# Nanobody variants against a Natrinema halobacterial output domain

The target is a halobacterial output domain-containing protein from Natrinema, possibly a single domain of it.

Target sequence: MTGNDSSSTTNSRDDDSAGGFYTVHCDWNSTDSPSSAVVRAVADVTGRDVTAIQPLYEAIDPDALDRFLTHGKASARPRMLSFRFEHCDVTVDAEGRIDIKRLE

Starting nanobody, numbered sequentially rather than by an antibody scheme: QVQLQESGGGLVQAGDSLRLSCAASGRTDDIYMMGWFRQAPGKEREFVAASTLQNYYADSVKGRFTISRNNAKNTVYLQMNSLKPEDTAVYYCVAGPFVIVRDEYPDEDFDYWGQGTQVTVSS

The two are predicted to dock like this:
Amino acid sequence: MTGNDSSSTTNSRDDDSAGGFYTVHCDWNSTDSPSSAVVRAVADVTGRDVTAIQPLYEAIDPDALDRFLTHGKASARPRMLSFRFEHCDVTVDAEGRIDIKRLE
Amino acid sequence: QVQLQESGGGLVQAGDSLRLSCAASGRTDDIYMMGWFRQAPGKEREFVAASTLQNYYADSVKGRFTISRNNAKNTVYLQMNSLKPEDTAVYYCVAGPFVIVRDEYPDEDFDYWGQGTQVTVSS
Repeated sequence: MTGNDSSSTTNSRDDDSAGGFYTVHCDWNSTDSPSSAVVRAVADVTGRDVTAIQPLYEAIDPDALDRFLTHGKASARPRMLSFRFEHCDVTVDAEGRIDIKRLE
Repeated sequence: QVQLQESGGGLVQAGDSLRLSCAASGRTDDIYMMGWFRQAPGKEREFVAASTLQNYYADSVKGRFTISRNNAKNTVYLQMNSLKPEDTAVYYCVAGPFVIVRDEYPDEDFDYWGQGTQVTVSS
């Protein structure tokens, strides 16, 4: 038993067996920024050291990502953002959810 | 609930420049990305450019076209330089409620579409 849904870290035990799709839940108010959480989640999902992951800024501006998810206005729709990073489709929302789909 | 109105199309010569504008009205608080598609006669619609957290361009227009955005006016612009006859198309303004940051944008990524403006580039 290695993880739970309240963890900010991806755990590969649950439904990650669903063909390379992973979900992590984070609290944007308590710990690291969305950009940091994305990098750690992708590293965990791909089995790579964080230092071996391409710099996030090559895929998306980390400061803009963080501002969009943590400082946006209230709206009828949850703020959500999707981008490609390290051969994954990554979707992140203002409620703390990170979805990662491995493309290979 | 969101309306997109393009302007600035017309007939120009190869090598000329043209600037398209698109103004959004209605419930614009839910627009987080805007962009442009085009469709030449007898061809499929193709992505041209998108303005999200950063700007993205189709390979065929990189270095010649520049997208920009005025969020206070809910307006997106497409500056088209060094126009070629192959740029002849109806240009559609598009907008969507989610931020998508990548170098490919299928038309399914955009909820709102304008009626289109004709750009014709003659030799």

Every complex described here is modeled and every binding outcome is a prediction, not a measurement.

## CDR1 and CDR3

For binding to the target, I31->T in the binder's CDR1 is predicted to be detrimental relative to the starting design, which serves as the template until a variant improves on it. Threonine keeps the branched shape of isoleucine but is smaller and carries a hydroxyl. Neither design settles into a reliable position on the target, so no contact explains the decline. The template keeps I31.

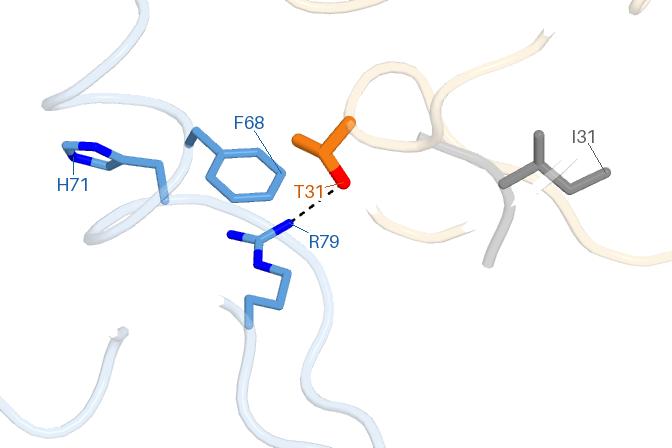
I31->T near target F68, H71 and R79, with the old binder laid onto the new pose, the old side chain in gray, the new one in orange and target residues in blue. In every panel, a dashed line is a polar contact in that particular model; the description keeps to bonds found in a majority of the models.

With V99->H/I100->H in CDR3, predicted affinity is diminished versus the template. Adjacent aliphatic side chains become more polar imidazole rings. The loop may be losing useful hydrophobic surface, but its placement is uncertain before and after, and the two substitutions cannot be judged separately. Both are dropped.

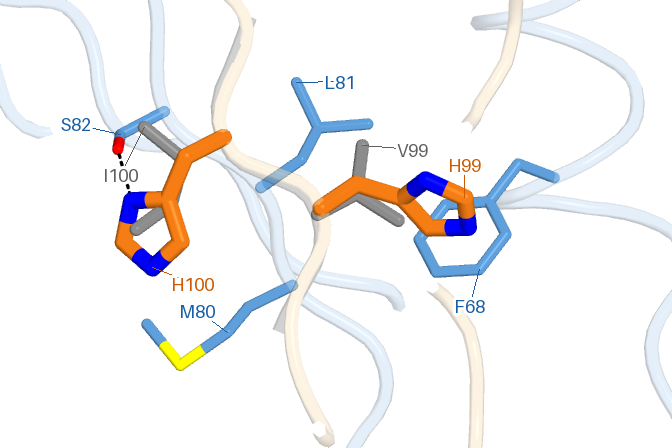
V99->H/I100->H, shown with target F68, M80, L81 and S82.

Computed affinity for the target after P97->L/V101->R is reduced. Leucine lifts the backbone restraint that proline imposes early in CDR3, while arginine puts a long, positively charged side chain in place of a small hydrophobic one. With no dependable complex for either design, the cost cannot be traced to a contact or to one substitution. The template stays as it is.

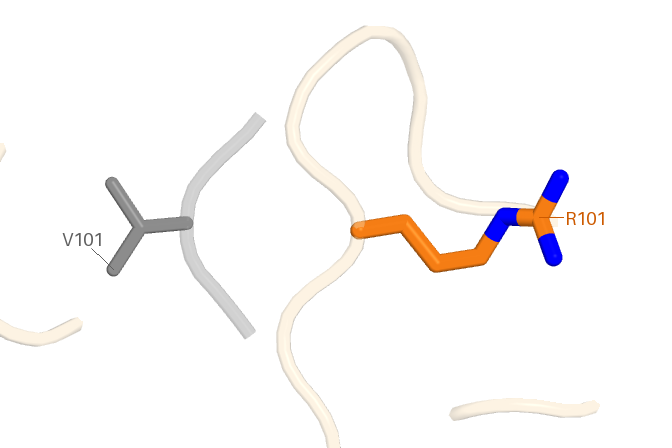
V101->R, with the old binder laid onto the new pose and no target residue near enough to draw.

Adding P97->I to the binder should make binding about the same, according to the prediction. This also removes the proline ring, now with binder V101 left in place. The docking remains unresolved, and a branched hydrophobic residue here offers no evident advantage, so the template keeps P97.

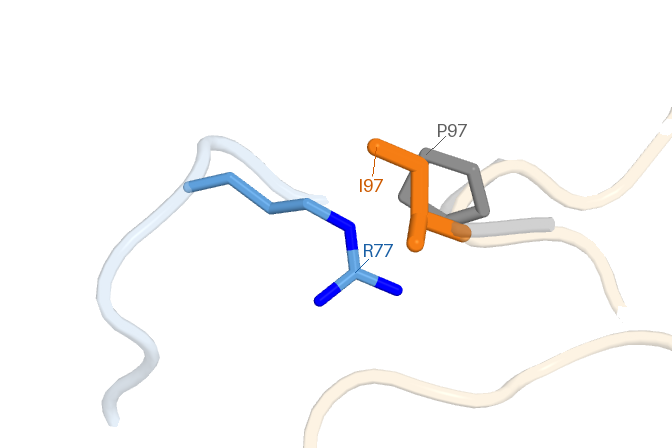
P97->I, shown with target R77.

## Along the CDR3 loop

Under F98->L, the modeled affinity of this binder hardly moves. The template gives F98 no trustworthy placement, whereas L98 in the variant rests against target M80 and L81, both in a strand. An aliphatic side chain is a reasonable chemical match for these nonpolar residues, but the contact brings no clear gain and the substitution is not kept.

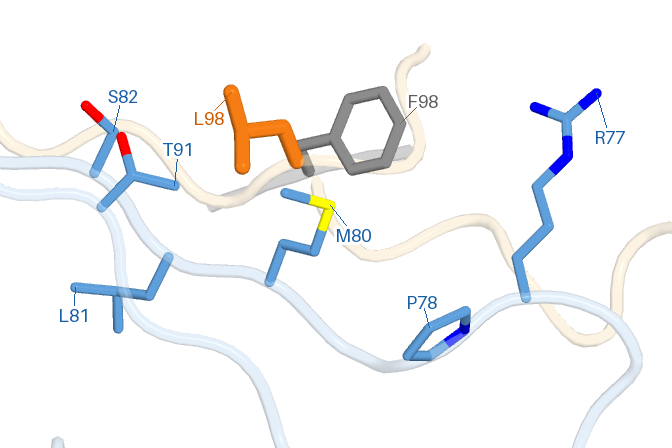
F98->L, shown with target residues including M80, L81 and S82.

Predicted binding by the Y112->W variant resembles that of the template. At the far end of CDR3, a phenol ring gives way to a larger indole. Neither version has a well-defined binding geometry, so nothing shows the extra aromatic surface finding a partner. Y112 stays in the binder.

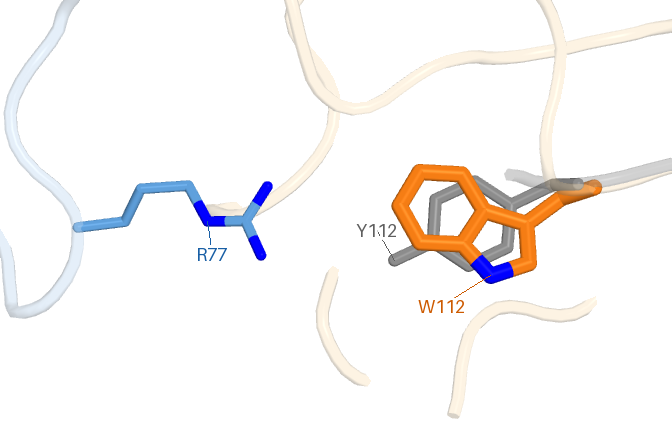
Y112->W, shown with target R77.

For binding to the target, V99->L/V101->L is predicted to be neutral. Both side chains grow by a carbon and lose their branch next to the backbone, while staying hydrophobic. This pair is better tolerated than the earlier pairs that put histidine at binder position 99 or arginine at 101. That may reflect a preference for nonpolar residues, though those variants carry other changes and none of these complexes is reliably placed. The valines remain.

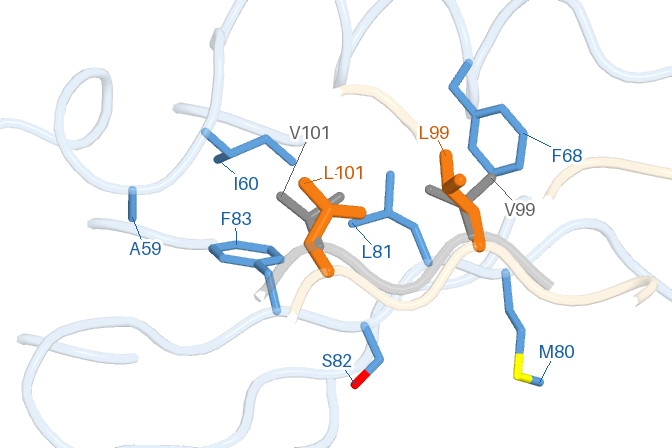
V99->L/V101->L, shown with target residues including I60, F68, L81 and S82.

With D111->S, computed affinity is retained at roughly the template's level. The substitution removes a negative charge near the end of CDR3 and leaves a small polar group. How the binder sits is unclear with either residue, and there is no sign that the charge matters in this background. The starting design is still the template.

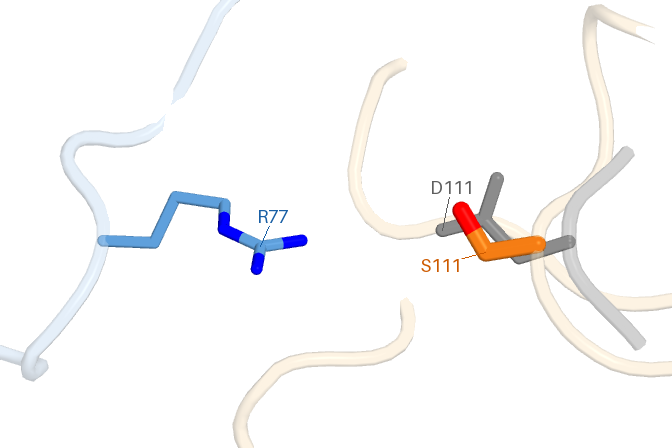
D111->S, shown with target R77.

## CDR1 paired with CDR3

Predicted affinity for the target after I31->T/F98->M is greatly improved, and this variant becomes the template. A defined interface appears where the placement was previously uncertain. Binder T31 makes a backbone hydrogen bond and a further hydrogen bond to target R77, and lies against R79 in the same target loop. Binder M98 leans on target M80.

A small hydroxyl-bearing residue plausibly suits this polar, arginine-bearing loop, while flexible methionine can mold itself to another methionine. I31->T alone is unfavorable, so M98 matters when T31 is present, but F98->M is not tested alone on the starting design. One reading is that the two loops must engage together to hold this orientation.

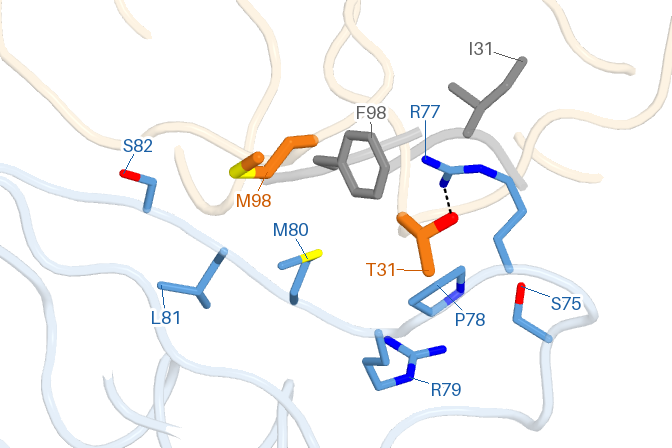
I31->T/F98->M, shown with target residues including R77, R79 and M80.

Adding Y32->F/I100->V to the binder is expected to make binding weaker. In the template, Y32 both touches target R77 and hydrogen bonds to it. F32 keeps the ring contact but, lacking the hydroxyl, loses the bond. Binder I100 sits against target S82, which the shorter V100 only grazes. Either loss could account for the decline, and neither substitution is carried forward.

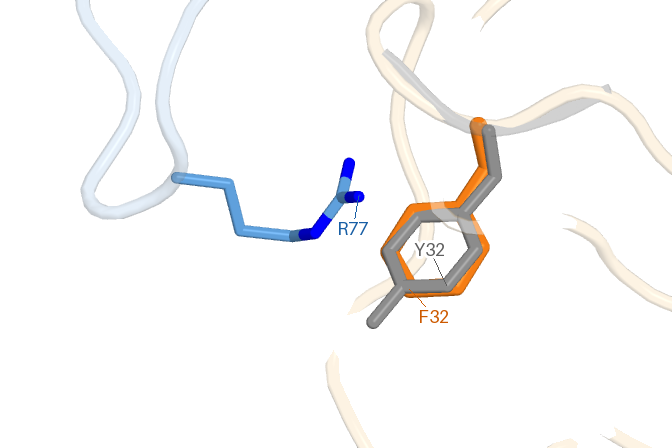
Y32->F, shown with target R77.

## CDR2 and the neighboring loops

Under Y56->N, the modeled affinity of this binder moves upward. A large aromatic side chain in CDR2 becomes a small amide. Neither residue keeps up a consistent contact with the target, so the contacts do not explain the gain, although an indirect effect on loop shape is possible. N56 joins T31 and M98 in the template.

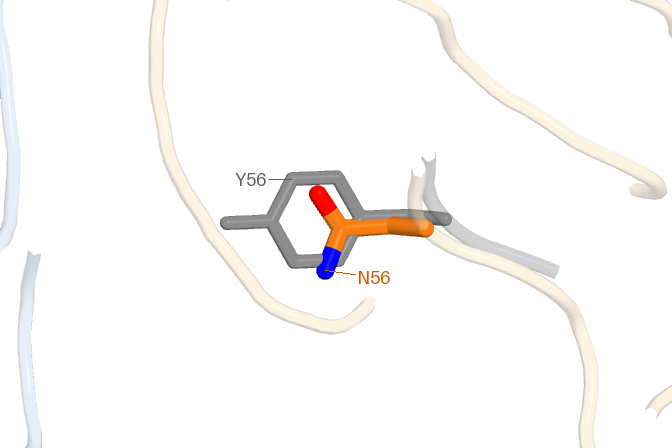
Y56->N, with no target residue close enough to be drawn.

Predicted binding by the L53->E variant trails far behind that of the template. Binder L53, in CDR2, nestles against target I60, A64, F68 and L81, a hydrophobic patch assembled from loop, helix and strand. With glutamate there, the binder no longer docks in a reliable way. The likely reason is that a carboxylate would have to shed its water against side chains that offer no charge or hydrogen bond in return. The template keeps L53.

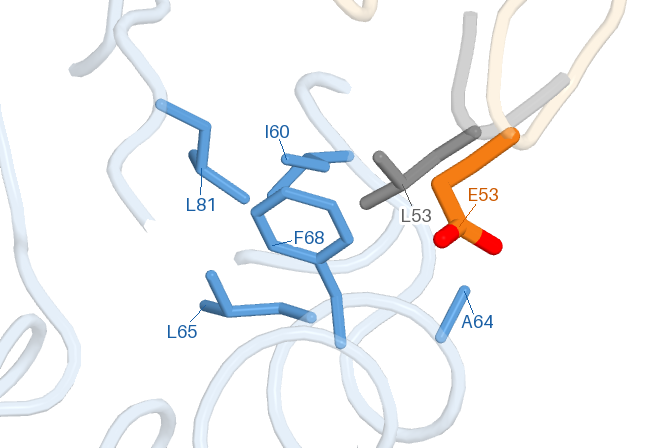
L53->E, with the variant laid onto the earlier design's pose beside target I60, A64, L65, F68 and L81.

With D29->L/I100->N, computed affinity is sharply diminished versus the template. Binder D29 in CDR1 hydrogen bonds to target S75, which a leucine side chain cannot do. Binder I100 in CDR3 only brushes target S82 in this template, and asparagine makes that position polar. The variant has no credible docked arrangement. Losing the CDR1 bond is one plausible cause and disturbing CDR3 is another, but the pair does not distinguish them. Both are discarded.

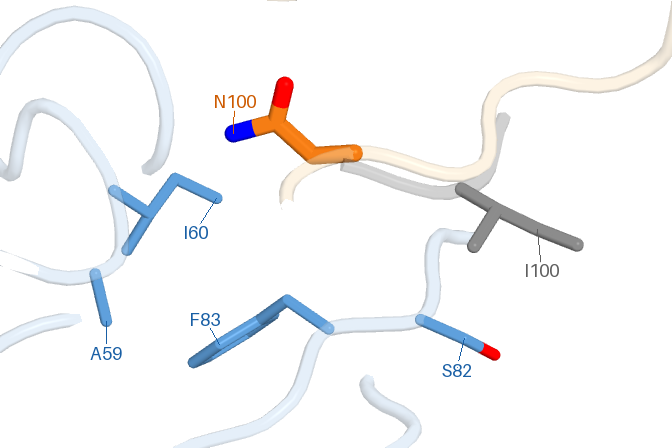
I100->N, shown with target A59, I60, S82 and F83.

For binding to the target, L53->F is predicted to be strongly detrimental. Binder F53 still meets target I60, A64, F68 and L81, and binder T31 even gains a contact with target F68, so the contacts alone do not account for the drop. Perhaps the larger, rigid ring fits the patch less comfortably than leucine. Taken with the glutamate result, this suggests that the site selects for shape as well as nonpolar character. L53 again stays in the binder.

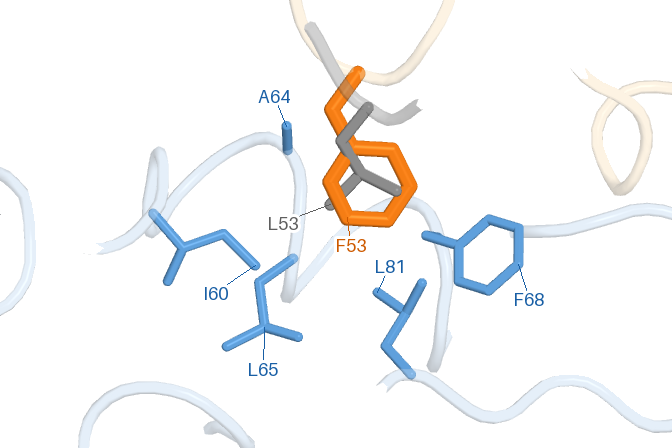
L53->F, shown with target I60, A64, L65, F68 and L81.

## Binder positions facing target R77

Modeled affinity for the target after T31->R is greatly reduced. The template's T31 hydrogen bonds to target R77 and rests on target R79, while the variant loses any well-defined placement. Arginine is much longer than threonine and would bring a positive charge between the target's own arginines, so crowding and repulsion are both reasonable explanations. T31 is kept.

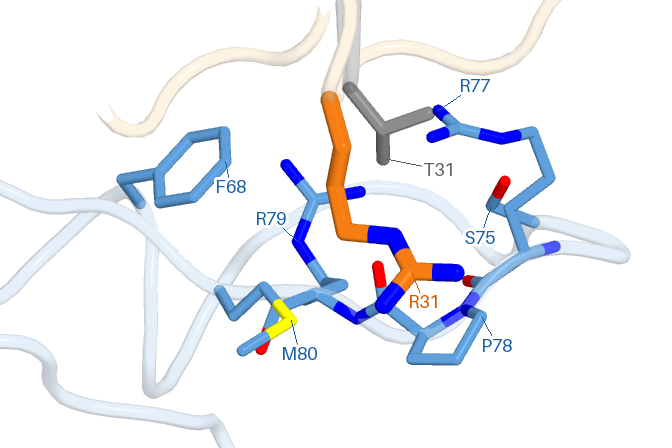
T31->R, with the variant laid onto the earlier design's pose near target residues including S75, R77 and R79.

Adding P97->N to the binder is predicted to make binding tighter. Both proline and asparagine at this CDR3 position make a backbone hydrogen bond to target R77, so no new contact explains the improvement. Asparagine may let the loop adopt a more comfortable conformation beside a polar partner. Simply removing proline may not be enough, since isoleucine is neutral and leucine is part of an unfavorable pair, though both of those are tested on the poorly docked starting design. N97 is carried into the template.

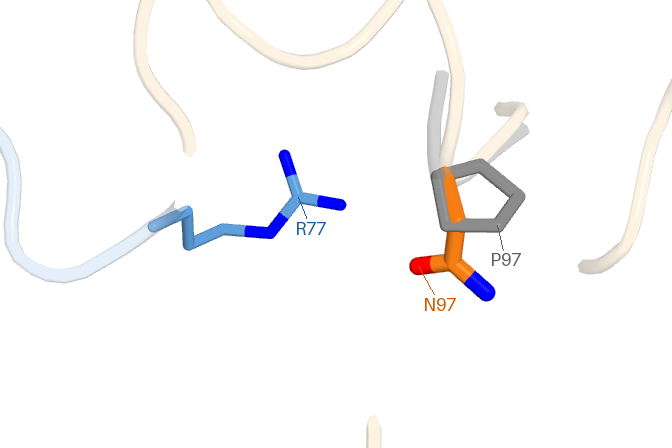
P97->N, shown with target R77.

Under T31->I, the computed affinity of this binder moves steeply downward. Restoring the starting residue removes the hydrogen bonds to target R77 and the contact with target R79. I31 finds no lasting partner, and the binder sits differently on the target. Both residues branch next to the backbone, so threonine's hydroxyl and smaller size are the likely difference. This variant isolates position 31: the threonine that is unfavorable in the starting design is important once the binder also has N56, N97 and M98. The template keeps it.

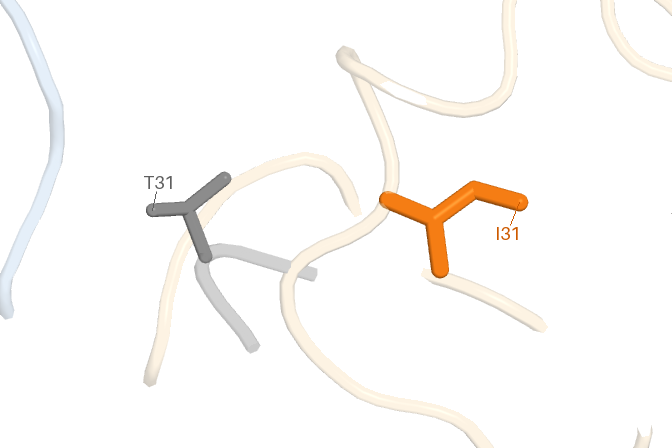
T31->I, with the old binder laid onto the new pose and no target residue within drawing range.

## The whole interface

The best design overall carries I31->T/Y56->N/P97->N/F98->M. It is predicted to bind far better than the starting nanobody, and its interface is modeled with confidence.

Final sequence: QVQLQESGGGLVQAGDSLRLSCAASGRTDDTYMMGWFRQAPGKEREFVAASTLQNNYADSVKGRFTISRNNAKNTVYLQMNSLKPEDTAVYYCVAGNMVIVRDEYPDEDFDYWGQGTQVTVSS

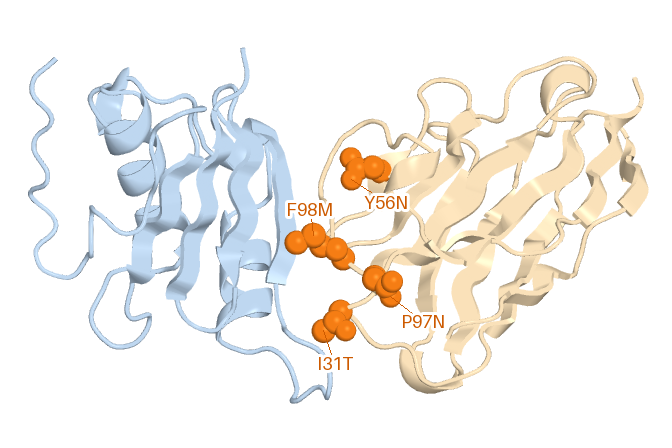
The whole final complex, with the target in pale blue, the binder in pale orange and the side chains that differ from the start as orange spheres.

The predictions favor a binder that meets the target loop from S75 to R79 with compact polar residues. Binder T31 is the best-supported example, hydrogen bonding to target R77 and touching target R79. Binder D29 hydrogen bonds to target S75, and binder D30, which is never varied, forms a salt bridge with target R79 while lying against target F68. Binder Y32 and N97 also gather around target R77, Y32 only through packing in the final model and N97 through a backbone hydrogen bond.

On the adjoining nonpolar surface, the predictions favor medium-sized hydrophobic side chains. Binder L53 covers target A64, F68 and L81, and binder M98 pairs with target M80. Binder V99 and V101 contact target L81 and I60 respectively, and both make backbone-to-backbone hydrogen bonds with target S82, a strand-like arrangement that suits valine. Asparagine is preferred to tyrosine at binder position 56, for reasons the contacts do not reveal.

The predictions argue against glutamate or phenylalanine at binder position 53, and against arginine or isoleucine at 31 once this interface has formed. With less certainty, because the evidence comes from paired substitutions, they also disfavor removing the polar groups of binder D29 and Y32, or placing polar or charged residues at binder positions 99 to 101.